The target is small ribosomal subunit protein bS6 from an unclassified Zixibacteria bacterium: MEQKEVIGGEKLRIYETIFVLDPSLDEHAIQKEIEKVEQLIINHQGRIIKNEKWGMKKFAYPIKKKLQGYYTLVYFEGAGNIPTELERSYELNESCLRYLTVVSEEKGKQPEGEENKEVVKTNASPSE

The starting nanobody is: EVQLVESGGGLVQAGGSLRLSCVASGITDGLLAMAWYRQPPGNERDWVATIAPISISYADSVKGRFTVSRDNAKNTLYLQMNSLEPEDTATYYCWDFVNNIWGQGTLVTVSS

A model of the two together, with the target as the first chain:
């Protein structure tokens, strides 16, 4: 990693965002959706560390009447507003079935206050 | 058919430790993200910890005391709980992101 600067004086965090796409999308459309997520991160001065395409995975129960979805994860560094912008984008995207963004912490040893107690939640309510 | 079964709960003195397990059955594609939640008596479910393929995150109230881990060979999620406090008393549930399913819970009671 060559770039080490703190952008705009904001504290940078490492995040992992997982999103699930409509299985009816063809390969080209899936790639476009992945690029949209990555471009949003970059446009907000984030840096992509890695992405992984996990492919089609079956659900135990239908989600939005679908029996499976295409899973991708993106690991990135950026300011704390990026998870909020991602969630807004996912919520407006009819091709996005589910999403989860997690702040990356080491096993119980990450300094307290890194995200000011901010914890990223899934778009699926755990109590439902 | 995917099922999650928690175990390892019980009665423990404040300052003590417990290790919870969540065994996932019927998983064909491996685990992506899983989480622990807890529901204190008479309250809503609260998030405790999440383990994702790369990242682990904890609620502030448990940082430094609880450790989440998993054994993919056994399809098992663990929660090691140390330095337990009476406020940790709750039914603990595991949750699977991929299938949006919950286990039935395991009760942890921490006495003064």
């Amino acid at each position: 990693m060559e770039q080490k600067e703190v952008i705009g004086g904001e504290k940078l965090r490492i995040y992992e965002t997982i999103f699930v796409l409509d299985p009816s999308l063809d390969e080209h459309a899936i790639q476009k959706e992945i690029e949209k997520v990555e471009q949003l991160i970059i446009n907000h001065q984030g840096r992509i560390i890695k992405n992984e395409k996990w492919g089609m995975k079956k659900f135990a129960y239908p989600i939005k009447k679908k029996l499976q979805g295409y899973y991708t994860l993106v690991y990135f560094e950026g300011a704390g507003n990026i998870p909020t912008e991602l969630e807004r984008s996912y919520e407006l995207n009819e091709s996005c079935l589910r999403y989860l963004t997690v702040v990356s912490e080491e096993k119980g040893k990450q300094p307290e206050g890194e995200e000011n107690k901010e914890v990223v939640k899934t778009n699926a309510s755990p109590s439902e | 058919e995917v099922q999650l079964v928690e175990s390892g709960g019980g009665l423990v003195q404040a300052g003590g430790s417990l290790r919870l397990s969540c065994v996932a059955s019927g998983i064909t594609d491996g685990l992506l993200a899983m989480a622990w939640y807890r529901q204190p008596p008479g309250n809503e479910r609260d998030w405790v910890a999440t383990i994702a393929p790369i990242s682990i995150s904890y609620a502030d109230s448990v940082k430094g005391r609880f450790t989440v881990s998993r054994d993919n060979a056994k399809n098992t999620l663990y929660l090691q709980m140390n330095s337990l406090e009476p406020e940790d008393t709750a039914t603990y549930y595991c949750w699977d992101f991929v299938n949006n399913i919950w286990g039935q819970g395991t009760l942890v009671t921490v006495s003064s």

The site is a face of the target's β-strands, where I18, V20, W54, Y71, L73 and L100 lie among charged residues such as E16, K57 and R98. The nanobody's CDR2 sits by target E16 and V102–E105, while CDR3 reaches from the strands to the target loop carrying A60 and Y61. Numbering is sequential along each chain, with no antibody scheme. The structures and effects here are all computed, and no binding has been measured. Each mutant is compared with the template, the best design so far.

With P53→R/N99→A, predicted binding moves upward. In CDR2, proline lay against target W54; arginine instead pairs with E52, touches L73 and Y75, and makes a backbone hydrogen bond to E16. In CDR3, A99 bonds to target A60 backbone to backbone. Either substitution could be responsible, and both enter the template.

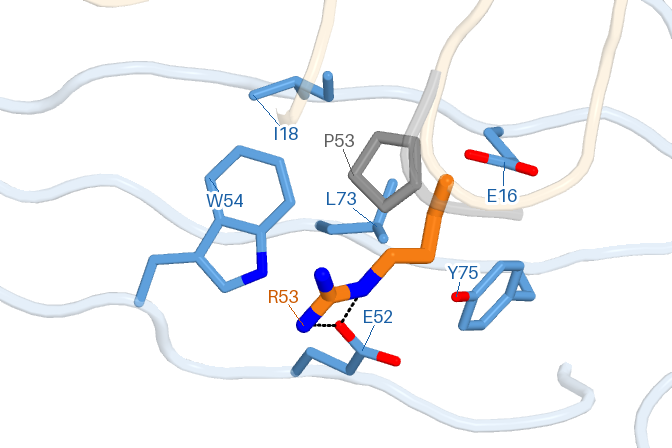
P53→R near target E16, E52 and W54, with the old side chain gray, the new one orange and target residues blue. These views use one predicted model apiece and draw its polar contacts as dashes; the text counts only contacts that most of the models share.

The S55→T/F97→L/N100→D mutant's modelled grip is far looser. The pose shifts, T55 gives up packing against target E16 and V102, and D100 no longer meets R98. Of the broad target patch covered by F97, including I18, V20 and L100, leucine packs against only L100, which suggests a cost in buried surface.

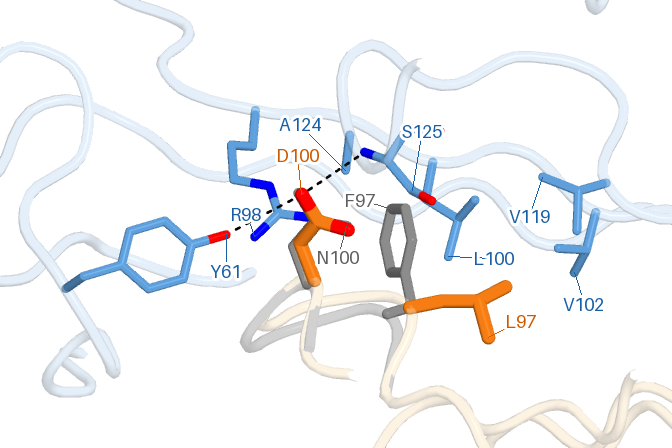
F97→L and N100→D near target Y61, R98 and L100.

Introduced into the template, A99→Q produces no net change in predicted binding. Glutamine hydrogen-bonds to the backbone of target K58 and A60 in place of alanine's main-chain link, apparently an even trade. The template keeps A99.

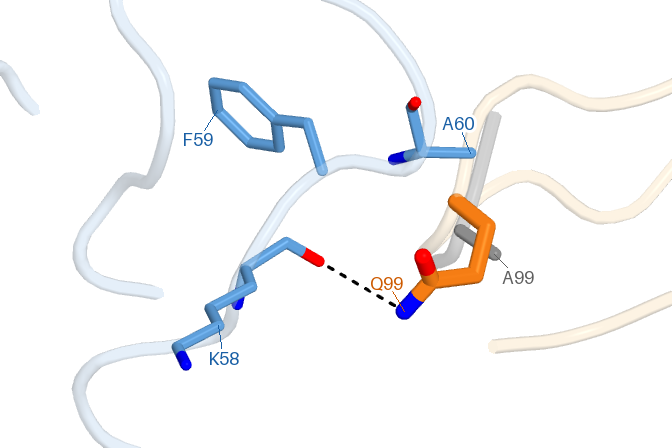
A99→Q beside target K58, F59 and A60.

N100→P pushes computed binding upward. This CDR3 residue loses its hydrogen bond to target R98 but still packs against R98 and I63, and adds Y61. A nonpolar ring plausibly suits that aromatic neighbor, and proline may also steady the loop. P100 is carried forward.

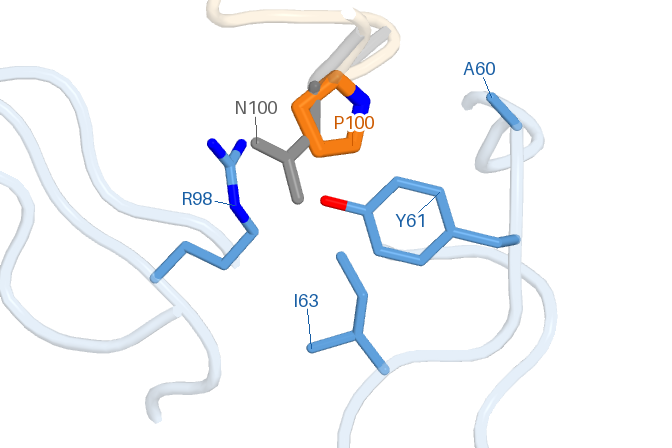
N100→P among target Y61, I63 and R98.

The predicted consequence of R53→V/I54→F/A99→Q is a gain. In a shifted pose, V53 surrenders the salt bridge to target E52 but packs against W54 and L73. F54 extends beyond isoleucine's contact with Y75 to target E16, K50, E52 and L73. Since A99→Q was neutral earlier, the CDR2 pair is the likelier source. All three join the template.

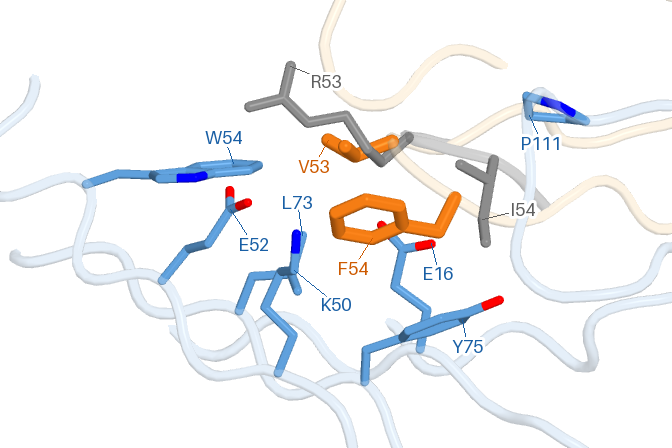
R53→V and I54→F near target E16, K50, E52, W54, L73 and Y75.

Make V98→N, and the template remains by far the better predicted binder. Valine in CDR3 packs against target K57 and Y71, whereas asparagine offers only a hydrogen bond to Y71. The pose moves and Q99 loses its main-chain link to target A60, so this spot seems to need a nonpolar group.

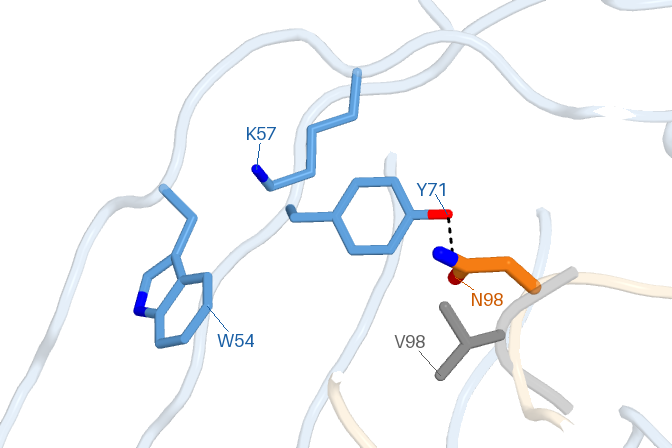
V98→N near target W54, K57 and Y71.

For T50→A/F97→Y, predicted binding heads sharply downward. Alanine in CDR2 loses threonine's contact with target V102. In the altered pose, Y97 retains target L100 but leaves I18, V20 and Y99, perhaps because its hydroxyl fits poorly there.

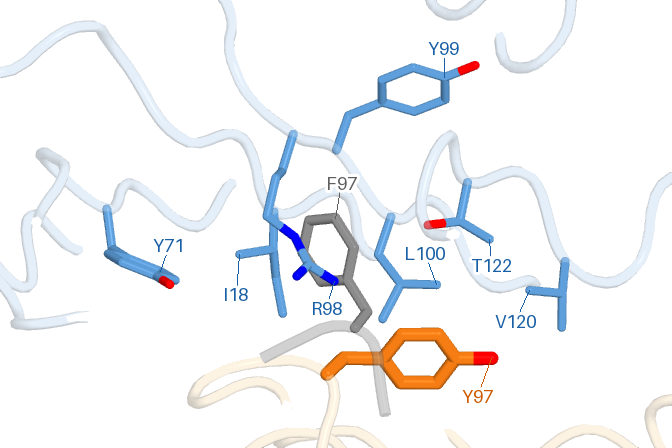
F97→Y near target I18, R98, Y99 and L100.

The Q99→D mutant has a looser computed hold on the target. The main-chain bond to target A60 survives, although binder Y58 loses its bond to target E105. The local contacts do not explain the loss.

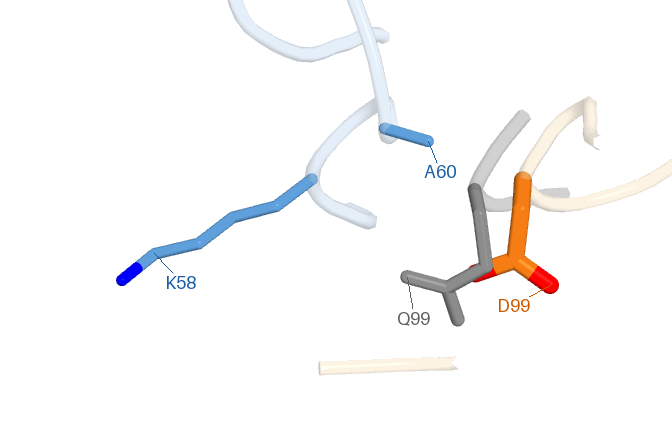
Q99→D beside target K58 and A60.

Placed in the template, F54→I/I56→M/P100→E produces a large loss in predicted binding. The pose shifts, and I54 no longer reaches target K50, E52 or L73, while M56 preserves the backbone bond to E105. E100 gains a salt bridge to target R98 but leaves I63. The new charge pair apparently cannot offset what is lost.

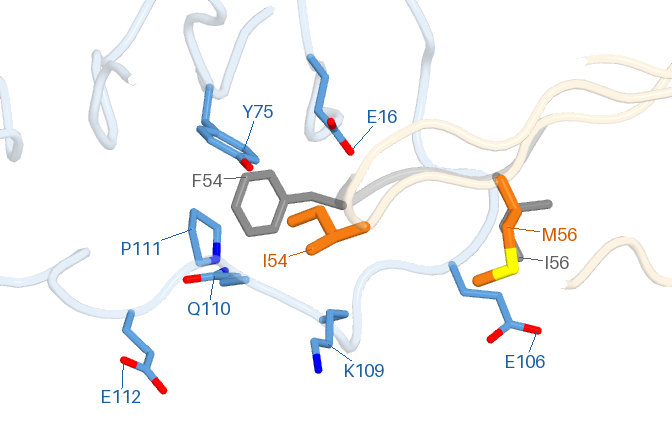
F54→I and I56→M near target E16, Y75 and P111.

F97→Y/V98→L drives modelled binding steeply down. Tyrosine again leaves target I18 and V20 as the pose changes, and the backbone bond to R98 goes too. L98 touches target I18 and Y71 but lacks valine's backbone bond to Y71, so both CDR3 anchors are disturbed.

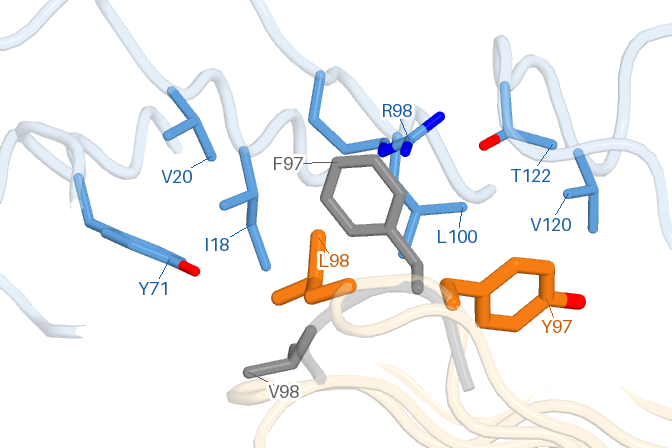
F97→Y and V98→L near target I18, V20, Y71 and L100.

L32→D/Y58→V/F97→Y brings a large predicted loss in complex formation. Much of the interface persists: V58 keeps the backbone bond to target E105, and Y97 holds most of phenylalanine's partners, though not V20. In CDR1, D32 sets a charge against target W54 where leucine was, which may be costly, but the three effects cannot be separated.

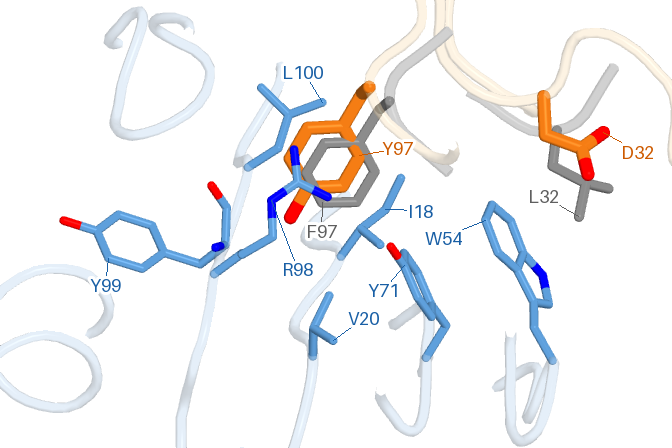
F97→Y and L32→D near target I18, V20, W54 and L100.

With A52→K/F54→V/W95→E, the template is expected to stay well ahead. K52 forms a salt bridge with target E16, but V54 hardly reaches the surface phenylalanine covered, and V53 loses its hold on target E16, W54 and L73. Position 95 only grazes the target before and after. The damage probably comes from unseating CDR2.

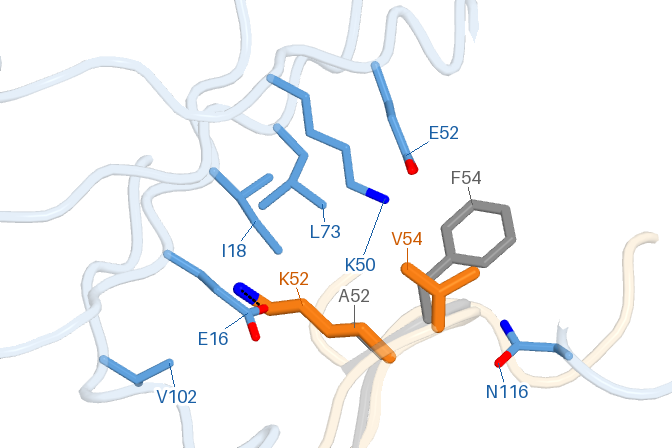
F54→V and A52→K near target E16, I18, K50 and L73.

Under V53→P/P100→N, the predicted direction is downward. P53 still packs against target W54 and L73 but loses the backbone bond to E16, consistent with proline having no amide hydrogen to donate. N100 regains a hydrogen bond to target R98 at the expense of packing on Y61.

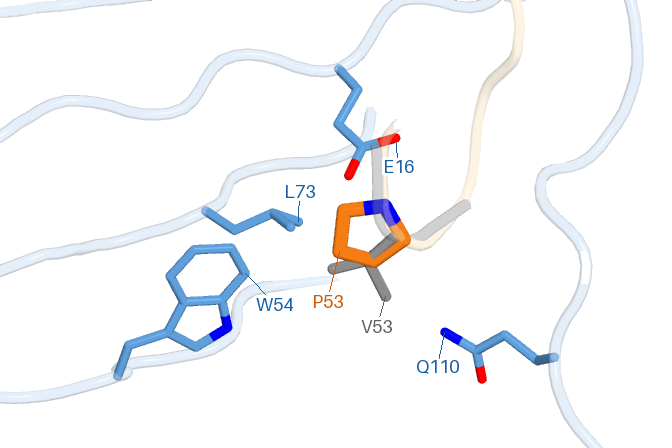
V53→P near target E16, W54 and L73.

The V98→I mutant's modelled grip is about as tight as the template's. Isoleucine keeps both the packing and the backbone bond to target Y71, and trades K57 for W54 as the pose adjusts. Another β-branched hydrophobe appears acceptable here, though V98 stays.

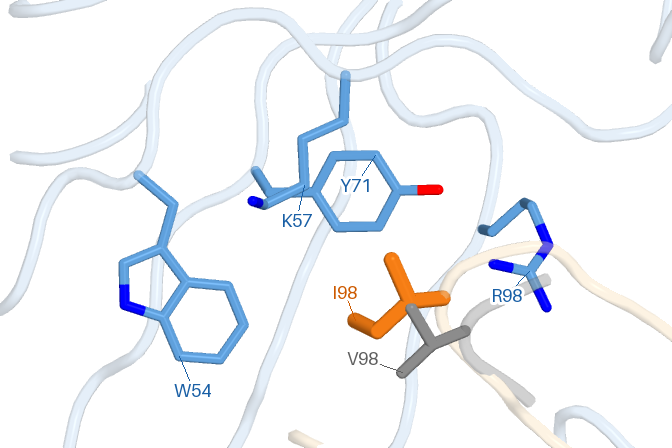
V98→I near target W54, K57 and Y71.

Added to the template, L32→Y/T50→I/F97→Y lowers predicted binding. Y32 adds target K57 to its contact with W54, and I50 adds L100 to V102. Y97 bonds to the backbone of target Y99 but again misses V20. The extra contacts may be outweighed by that imperfect fit or by the accompanying change of pose.

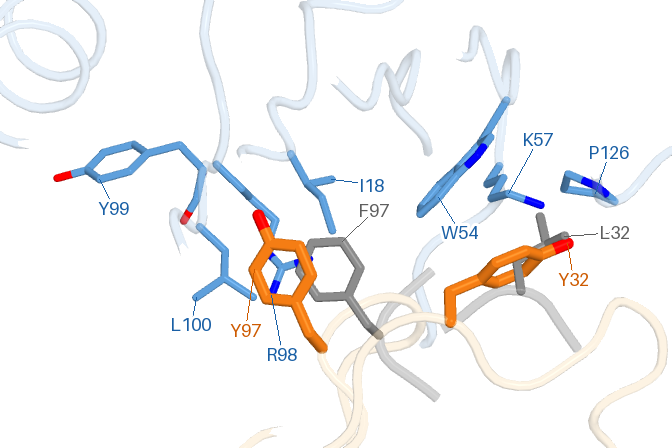
F97→Y and L32→Y near target I18, W54, K57 and L100.

L32→M pushes computed binding down. Methionine reaches beyond target W54 to I18, Y71 and L73, but the pose shifts and binder P100 loses target I63. The longer side chain may nudge CDR3 out of place, though the contacts give no clear answer.

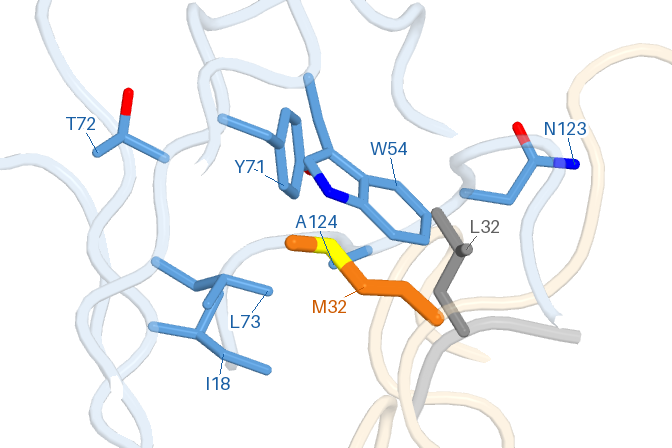
L32→M among target I18, W54, Y71 and L73.

The modelled result of Y58→S/F97→N/Q99→L is a large loss. S58 and L99 preserve their backbone bonds to target E105 and A60. N97 hydrogen-bonds to target R98 but abandons I18, V20 and Y99, making this small polar side chain the main suspect.

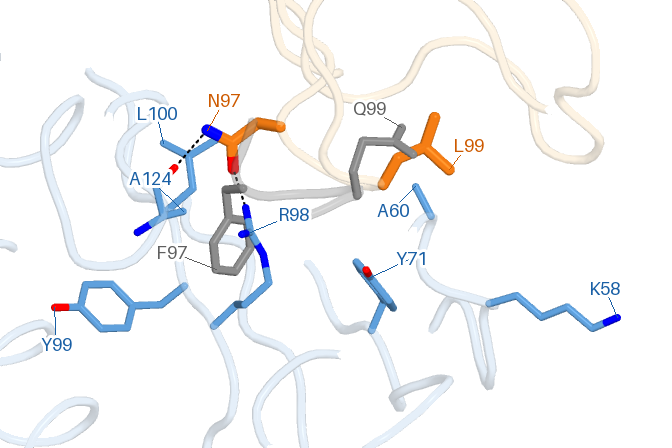
F97→N and Q99→L near target A60, R98, Y99 and L100.

If P100→N is made alone, the template is still the better predicted binder. Asparagine hydrogen-bonds to target Y61 and R98 but loses packing on Y61 and I63, and binder Q99 loses its main-chain link to target A60. This supports the idea that proline's shape matters more than polar bonds here.

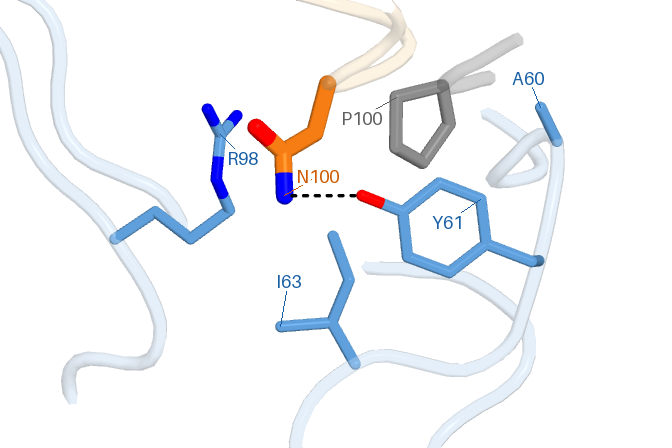
P100→N among target Y61, I63 and R98.

For F97→L alone, predicted binding falls sharply. Leucine keeps only target L100, losing I18, V20, Y99 and R98 along with the backbone bond. The pose shifts and CDR2 also sheds contacts with target E16 and V102, suggesting that the phenyl ring seats the whole nanobody.

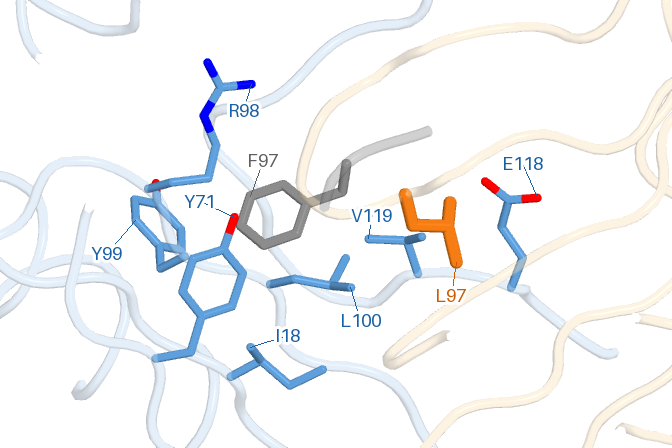
F97→L near target I18, R98, Y99 and L100.

The best design overall carries P53→V/I54→F/N99→Q/N100→P. It has a confidently modelled interface and is predicted to bind far better than the starting nanobody: EVQLVESGGGLVQAGGSLRLSCVASGITDGLLAMAWYRQPPGNERDWVATIAVFSISYADSVKGRFTVSRDNAKNTLYLQMNSLEPEDTATYYCWDFVQPIWGQGTLVTVSS

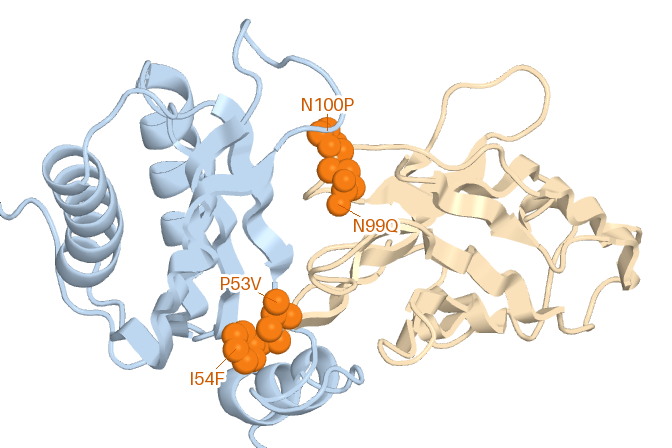
The final complex, with the target pale blue, the nanobody pale orange and side chains that differ from the start as orange spheres.

The predictions favor a binder with two aromatic anchors. F97 covers target I18, V20 and R98–L100, and every mutant replacing it fares worse, although only leucine is tested alone. F54 spreads across target E16, K50, E52, L73 and Y75, and the mutants that shrink it, always alongside other substitutions, lose heavily.

Around these anchors, the favored side chains are compact and nonpolar: valine at 53 against target W54 and L73, valine or isoleucine at 98 against Y71, proline at 100 against Y61 and I63, and leucine at 32 against W54. Backbone hydrogen bonds tie binder residues 53–55 to target E16, 56 and 58 to E105, and 99 to A60, where alanine or glutamine serves but aspartate does less well. At the rim, binder D29 and K63 pair with target K57 and E105. The models argue against exchanging close nonpolar packing for extra hydrogen bonds or salt bridges, and against assuming that a side chain helps simply because it touches more of the target.